User: The target is a cysteine methyltransferase from Planctomycetota.

Target sequence: MIRHGLESIEFETPTGPFMLTFDGPRLIGTGWPALGARVEAPSSTHGRERRAVRRRFERYFEQGRSSWDFQAFETPEGTPFQNACWRHARLIEAGDSKSYGWLAGRIGRPGAARAVGQAMRANPLPIVVPCHRVVGVTPRSGGFSGTTGDSLGMGIKRKLLELEQPA

Starting minibinder: MAEFLELLKDAETEEEIDELVREAYREMVEIHKRLTEAIAAGVAETGSGPGMVTAAEFREAEEQYQAFLKAVREKARRLRQ

A model of the two together, with the target as the first chain:
Amino acid sequence: MIRHGLESIEFETPTGPFMLTFDGPRLIGTGWPALGARVEAPSSTHGRERRAVRRRFERYFEQGRSSWDFQAFETPEGTPFQNACWRHARLIEAGDSKSYGWLAGRIGRPGAARAVGQAMRANPLPIVVPCHRVVGVTPRSGGFSGTTGDSLGMGIKRKLLELEQPA
Amino acid sequence: MAEFLELLKDAETEEEIDELVREAYREMVEIHKRLTEAIAAGVAETGSGPGMVTAAEFREAEEQYQAFLKAVREKARRLRQ
Repeated sequence: MIRHGLESIEFETPTGPFMLTFDGPRLIGTGWPALGARVEAPSSTHGRERRAVRRRFERYFEQGRSSWDFQAFETPEGTPFQNACWRHARLIEAGDSKSYGWLAGRIGRPGAARAVGQAMRANPLPIVVPCHRVVGVTPRSGGFSGTTGDSLGMGIKRKLLELEQPA
Repeated sequence: MAEFLELLKDAETEEEIDELVREAYREMVEIHKRLTEAIAAGVAETGSGPGMVTAAEFREAEEQYQAFLKAVREKARRLRQ
């Protein structure tokens, strides 16, 4: 029947076009159209709140260092396990990275590294929840946005990690 | 961690709010690191020395942090109106 009035804002970044999706004033989705992120109807109206949200992402893509800048963003609710994974991932600082196994241990589920990987792939707000900072133990053993190896998604992940390094 | 809700009452600009969020985040990251060390030492349930954090202490800090972030979202909306 009626779409919920979801609207997307798209802008260029060093990682290609990046998309923000809003439900009214609430940010509910982020991602890369090139990786299959669904772009909802473009909005011709960009209120002050949406511009402020976009500005924080623009700063991130320009500077790469501020992990705290997204801490006030609320994530859409997932399962209890997903929520725990995302909360702990948000405590990994820009410039750091951690393994899937480390995160599993942090949430009290040692041995659940594969399930953590699934939770990272289900992340509704890439960048806000910094799933790119959760990595495999080798360059080809992890993934990003449902991709592995030398895919486009892994290229984006590597670029994000580069942006977060000090000069 | 509990002090950030009180400090938030006095913030009048988005810059002041952002500074508080940065400080609270750094504290939460530090608490998370101390829990990680306690887990590695096998004492996260009991705590066995200065500078370590029990699992219960981490959960309390996280609850306070999430309450603070909720209040931040509410105050930022009011300032933009």

All structures and binding effects here are computed, not measured.

In the starting design, binder H32 hydrogen-bonds to target H88 and rests against L91, W102 and R106, while binder E62 forms a salt bridge with target R87. Is binding impaired by H32->S + E62->R?

Model: Yes, it is predicted to be severely impaired, so the starting design stays. No reliable bound structure emerges. Serine may leave a gap and arginine may repel target R87, but the two effects cannot be separated.

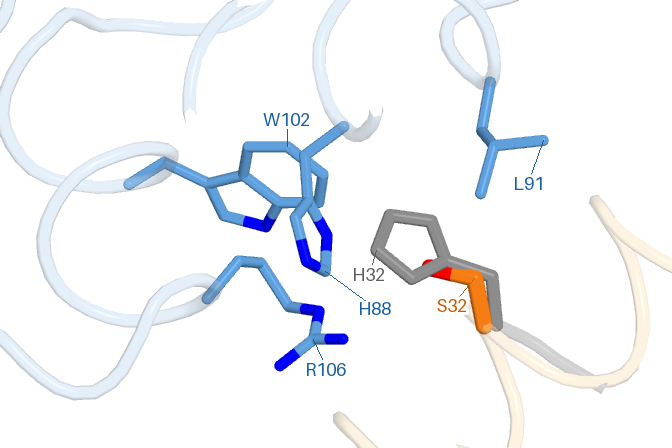
H32->S overlaid on the earlier pose near target H88, L91, W102 and R106, with the old side chain gray, the new one orange and target residues blue. Only one of the repeated predictions is pictured each time, with dashes for its possible hydrogen bonds; the text goes by what most predictions agree on, which may be fewer bonds.

User: Binder F58 lies against target H88 and L91, binder E62 pairs with target R87, and binder R77 has no steady partner. Which way does F58->N + E62->S + R77->P shift affinity?

Model: Sharply downward in the prediction, and the candidate is dropped. Its placement on the target is uncertain. Losing a ring and a charge could weaken the interface, and proline could disrupt the binder's third helix.

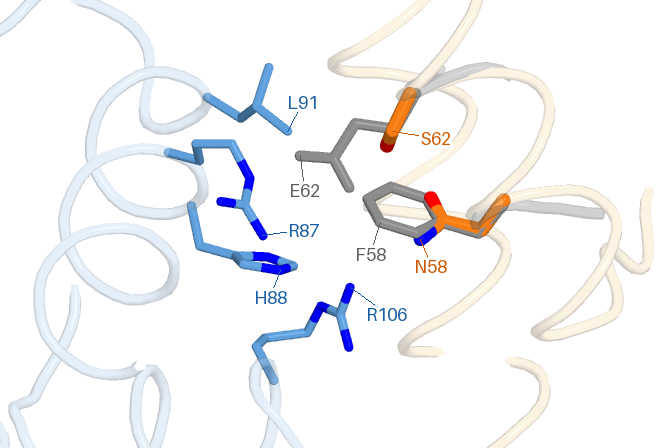
F58->N + E62->S overlaid on the earlier pose, with target R87, H88, L91 and R106.

User: Binder H32 touches target H88, L91, W102 and R106, binder T36 hydrogen-bonds to target R106, and binder A76 makes no lasting contact. Is H32->M + T36->D + A76->K an improvement?

Model: Yes, a predicted improvement, and it becomes the best design so far. Binder M32 nestles against target L91 and W102, while binder D36 hydrogen-bonds to target W102 and forms a salt bridge with R106. That hydrophobic fit and charge pairing plausibly outweigh placing binder K76 near the similarly positive target R56.

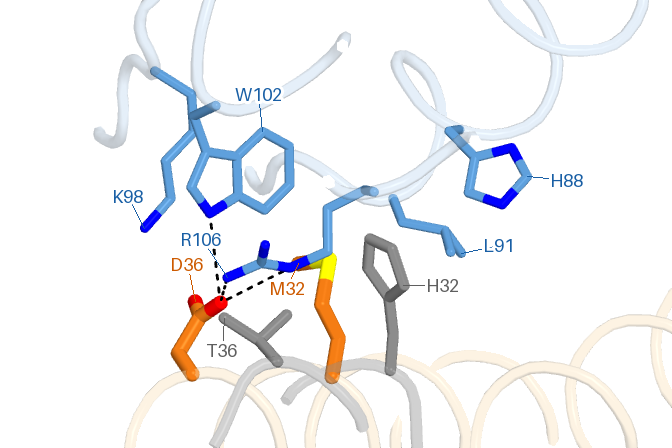
H32->M + T36->D beside target H88, L91, K98, W102 and R106.

User: In this new design, binder V29 touches target E93, binder L69 meets target Q71, and binder R73 lies along target A72 and E74. What is the expected effect of V29->L + L69->M + R73->Q?

Model: Binding is expected to diminish greatly, so the swaps are discarded. Binder L29 adds target L91, binder M69 adds target A72, and binder Q73 keeps only target E74. Binder K33 loses its salt bridge to target E93, but binder R77 gains one to target E74. These contacts do not explain so large a drop.

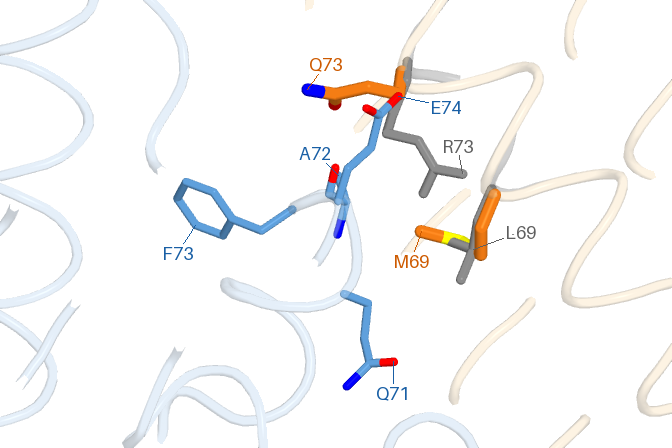
L69->M + R73->Q beside target Q71, A72, F73 and E74.

User: Binder D18 pairs with target R56 and touches W68, while binder R73 contacts target A72 and E74. Does D18->E + R73->E impair binding?

Model: Yes, modelled binding weakens, and neither swap is kept. Binder E18 holds the salt bridge but loses target W68. Binder E73 only grazes its neighbors, perhaps because target E74 repels another acid.

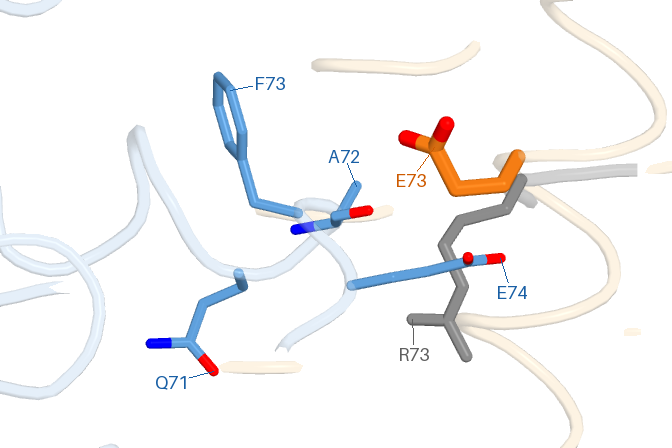
R73->E beside target Q71, A72, F73 and E74.

User: Binder R22 leans on target W68, binder Y25 spans target S67, Q71, L91 and E93, and binder D36 engages target W102 and R106. In which direction does R22->H + Y25->I + D36->K move affinity?

Model: Predicted affinity falls steeply, so the candidate is set aside. There is no trustworthy pose to inspect. Isoleucine may fail to cover the surface the ring occupies, and lysine could repel target R106.

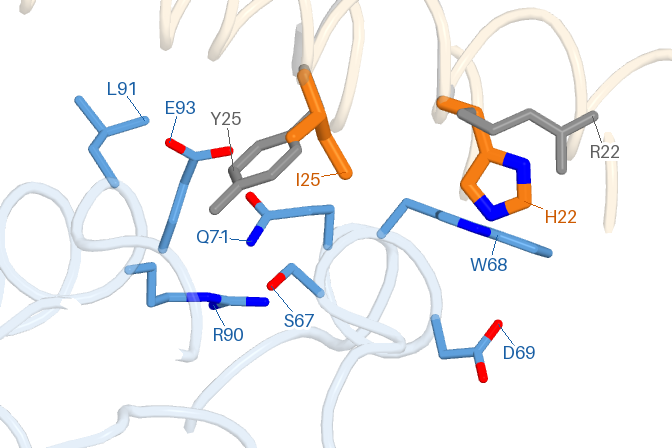
R22->H + Y25->I overlaid on the earlier pose, with target S67, W68, Q71, L91 and E93.

User: Binder L35 and I39 just brush target R106, and binder F58 sits against target H88 and L91. Does L35->Y + I39->Y + F58->W improve on the best design so far?

Model: No, predicted binding is roughly equal, and nothing carries forward. Both tyrosines reach target R106, binder Y39 also meets target G105, and binder W58 hydrogen-bonds to target H88. Binder E62 loses contact with that histidine, so the larger rings may simply trade one interaction for another.

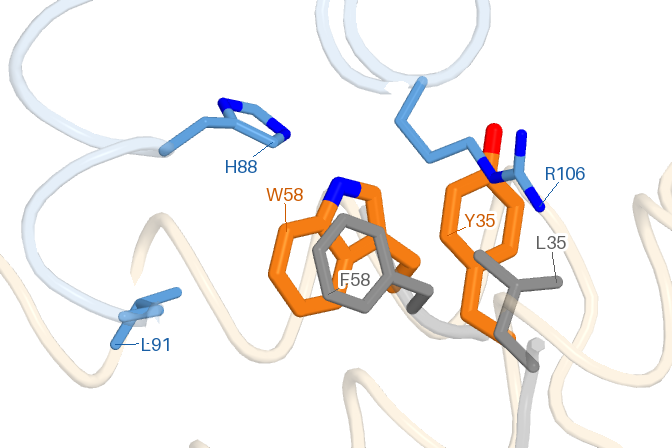
L35->Y + F58->W beside target H88, L91 and R106.

User: Binder Y25 covers target S67, Q71, L91 and E93, binder R73 meets target A72 and E74, and binder R80 touches target E49. What should Y25->F + R73->K + R80->H do to binding?

Model: It is expected to diminish binding and is not adopted. Binder F25 loses target S67, binder K73 loses target A72, and binder H80 hardly reaches target E49. Several small losses may add up.

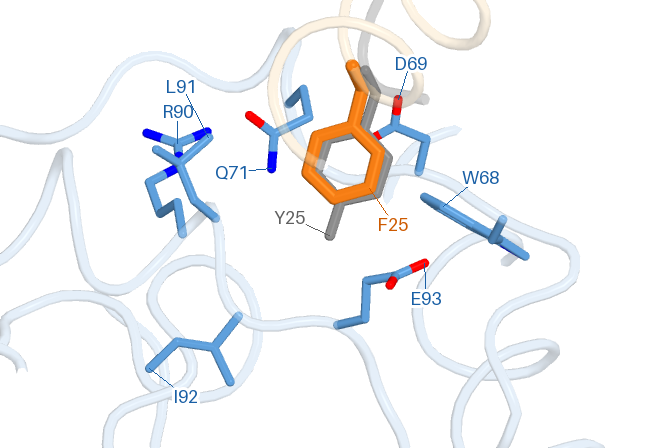
Y25->F beside target W68, Q71, R90, L91 and E93.

User: Binder Y25 has those same four partners, binder D36 bonds with target W102 and R106, and binder I39 skims target R106. Is binding impaired by Y25->W + D36->R + I39->E?

Model: Yes, according to the prediction, so the best design so far stands. Binder W25 gains target W68 and a hydrogen bond to the R90 backbone but loses L91. Binder E39 takes over the salt bridge to target R106. Binder R36 loses the hydrogen bond to target W102 and sits near the positive K98, a plausible cost of reversing its charge.

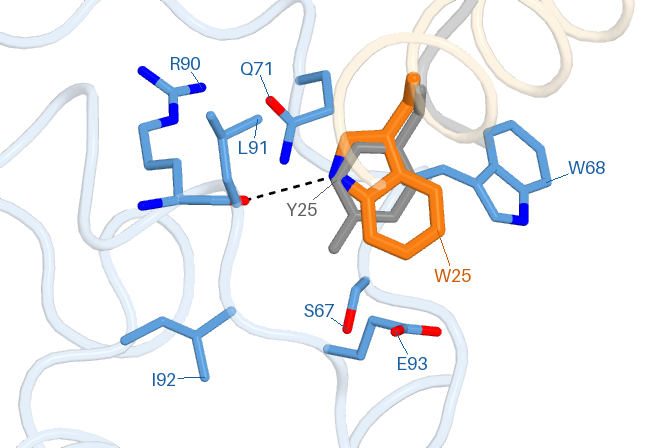
Y25->W beside target S67, W68, Q71, R90, L91 and E93.

User: Binder M32 rests on target L91 and W102, binder K33 pairs with target E93, and binder R73 contacts target A72 and E74. Which way does M32->R + K33->E + R73->K shift affinity?

Model: Computed affinity drops, and the swaps are left behind. Binder R32 hydrogen-bonds to the target L91 backbone, and binder K73 forms a salt bridge with target E74. However, binder R32 approaches target K98 and binder E33 faces target E93, so repulsion between like charges probably outweighs those gains.

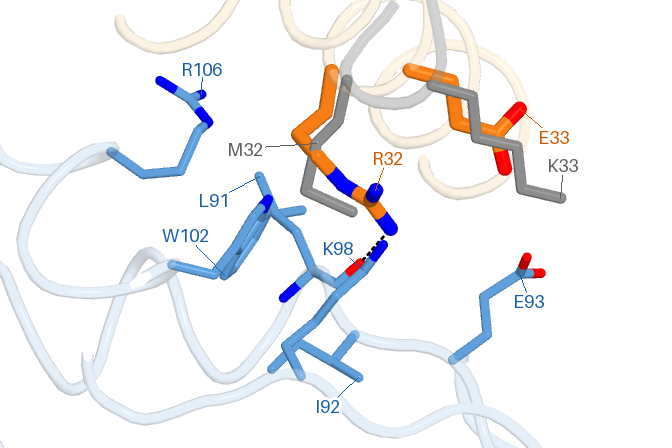
M32->R + K33->E beside target L91, E93, K98 and W102.

User: Binder L35 makes only glancing contact with target R106, and binder F58 lies against target H88 and L91. Is L35->S + F58->Y an improvement?

Model: Yes, predicted binding improves, making this the best design so far. Binder S35 hydrogen-bonds to target R106. Binder Y58 hydrogen-bonds to target H88 and touches R106 in place of L91, while binder E62 settles against target R87. The hydroxyls seem to suit this polar patch, though neither swap is tested alone.

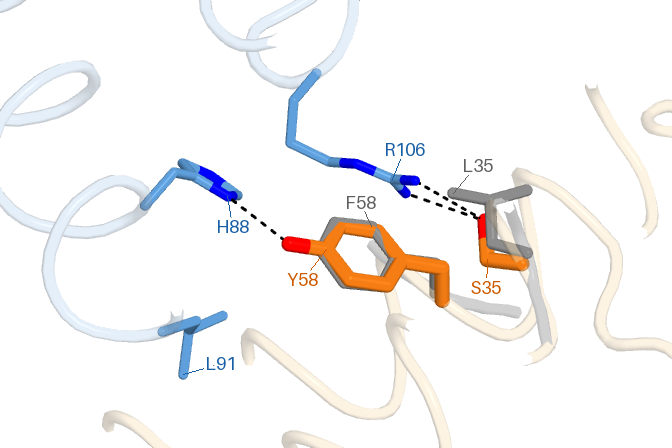
L35->S + F58->Y beside target H88, L91 and R106.

User: Binder Y25 now touches target S67, W68, Q71, L91 and E93, while binder E45, in a loop, has no steady partner. What is the expected effect of Y25->F + E45->D?

Model: Essentially no change in binding is expected, and the swaps are not kept. Binder F25 retains all five contacts, and binder D45 remains unengaged. The tyrosine hydroxyl looks dispensable here, suggesting that the earlier loss with Y25->F owes more to its accompanying swaps.

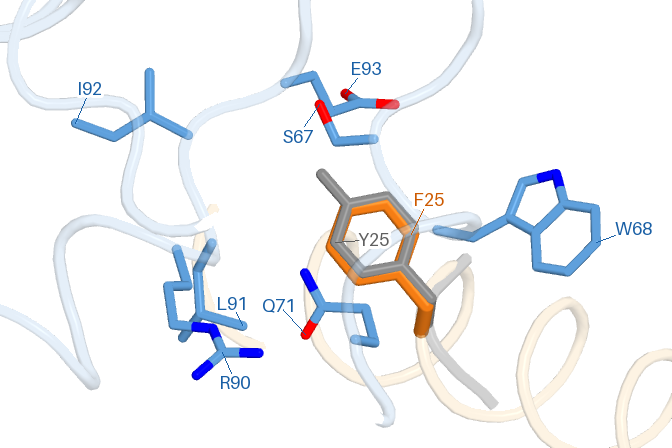
Y25->F beside target S67, W68, Q71, L91 and E93.

User: Binder M32 contacts target L91 and W102, while binder E62 pairs with target R87 and touches H88. Does M32->H + E62->M impair binding?

Model: Yes, predicted binding suffers, so both positions stay as they are. Binder H32 adds target R106, and binder M62 meets target H88 and L91 without a salt bridge. Binder Y25 also loses target E93, and binder Y65 loses target L91, so the cost may be spread across the interface.

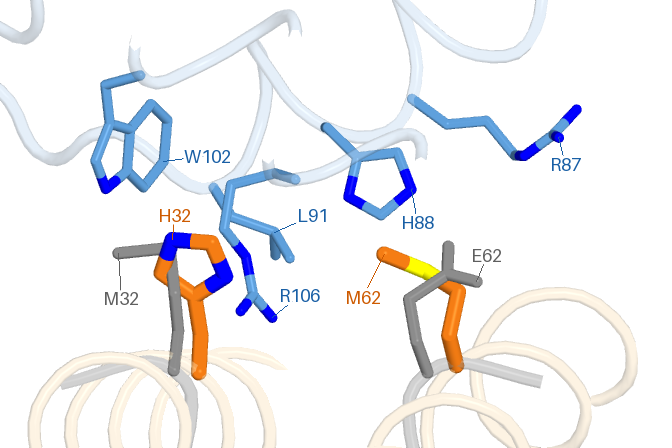
M32->H + E62->M beside target R87, H88, L91, W102 and R106.

User: Binder E62 engages target R87 and H88, and binder K76 sits near target R56. Where does E62->H + K76->S take affinity?

Model: In neither direction: modelled affinity is about the same, and the best design so far remains. Binder H62 touches only target H88, binder S76 has no steady contact, and binder D18 loses target W68. Relieving repulsion near target R56 may offset the lost salt bridge, or that bridge may matter little.

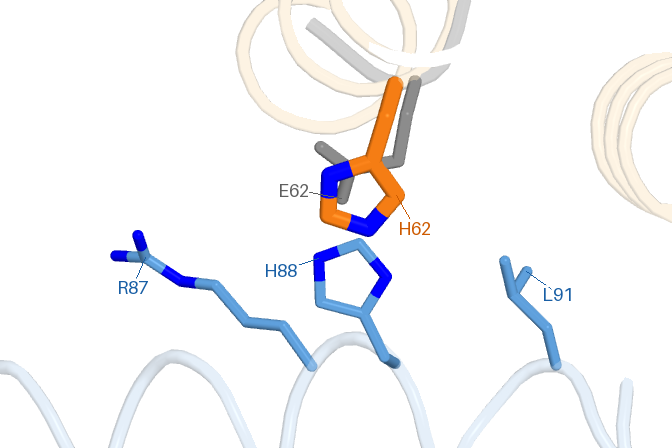
E62->H beside target R87, H88 and L91.

User: Binder Y25 spans target S67, W68, Q71, L91 and E93, and binder M28 also leans on target L91. Is Y25->E + M28->Y an improvement?

Model: No, it is predicted to be a large step backward and is dropped. The binder cannot be placed with confidence. Glutamate may be unwelcome beside target L91 and E93, and tyrosine may crowd the space methionine fills.

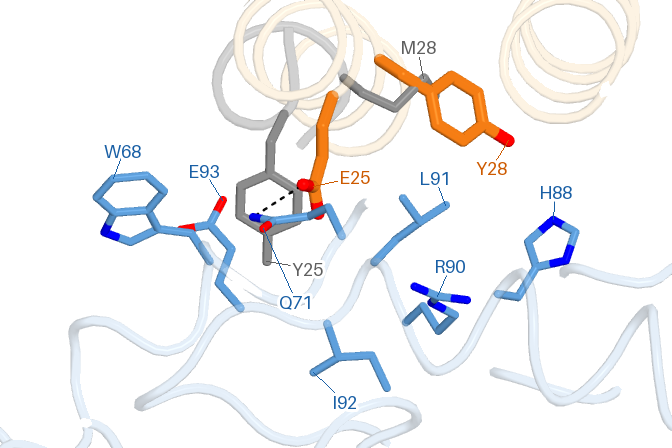
Y25->E + M28->Y overlaid on the earlier pose, with target W68, Q71, H88, L91 and E93.

User: Which design is best overall?

Model: The strongest predicted binder carries H32->M + L35->S + T36->D + F58->Y + A76->K, and its interface is modelled with confidence.

Final sequence: MAEFLELLKDAETEEEIDELVREAYREMVEIMKRSDEAIAAGVAETGSGPGMVTAAEYREAEEQYQAFLKAVREKKRRLRQ

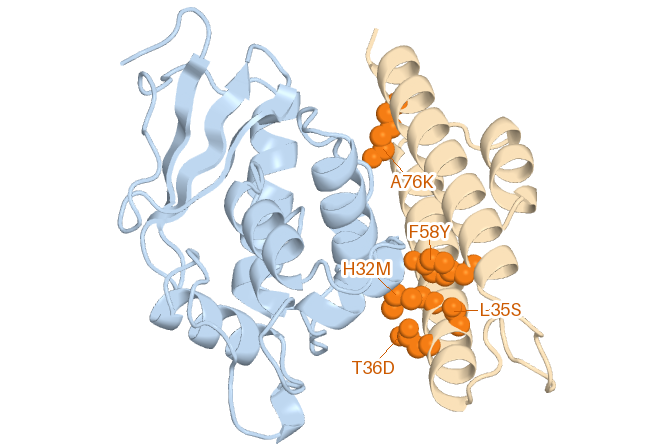
The final complex, with the target pale blue, the binder pale orange and side chains that differ from the start as orange spheres.

User: What does this target want from a binder?

Model: The predictions favor an interface carried by the binder's second and third helices, with hydrophobic side chains around target L91: tyrosine or phenylalanine at binder position 25, and methionines at 28 and 32. Beside these, they favor polar partners, with binder S35 and D36 serving the target's K98, W102 and R106 patch, and binder Y58 meeting target H88. The best design also pairs binder D18, K33 and E62 with target R56, E93 and R87 respectively, although the last pair appears negotiable, and keeps binder R73 along target A72 and E74.

Because the swaps come in groups, each preference is an inference. With that caveat, the predictions argue against losing the ring at binder position 25, placing positive charges at 32, 36 or 62, placing acids at 33 or 73, and putting proline in the third helix.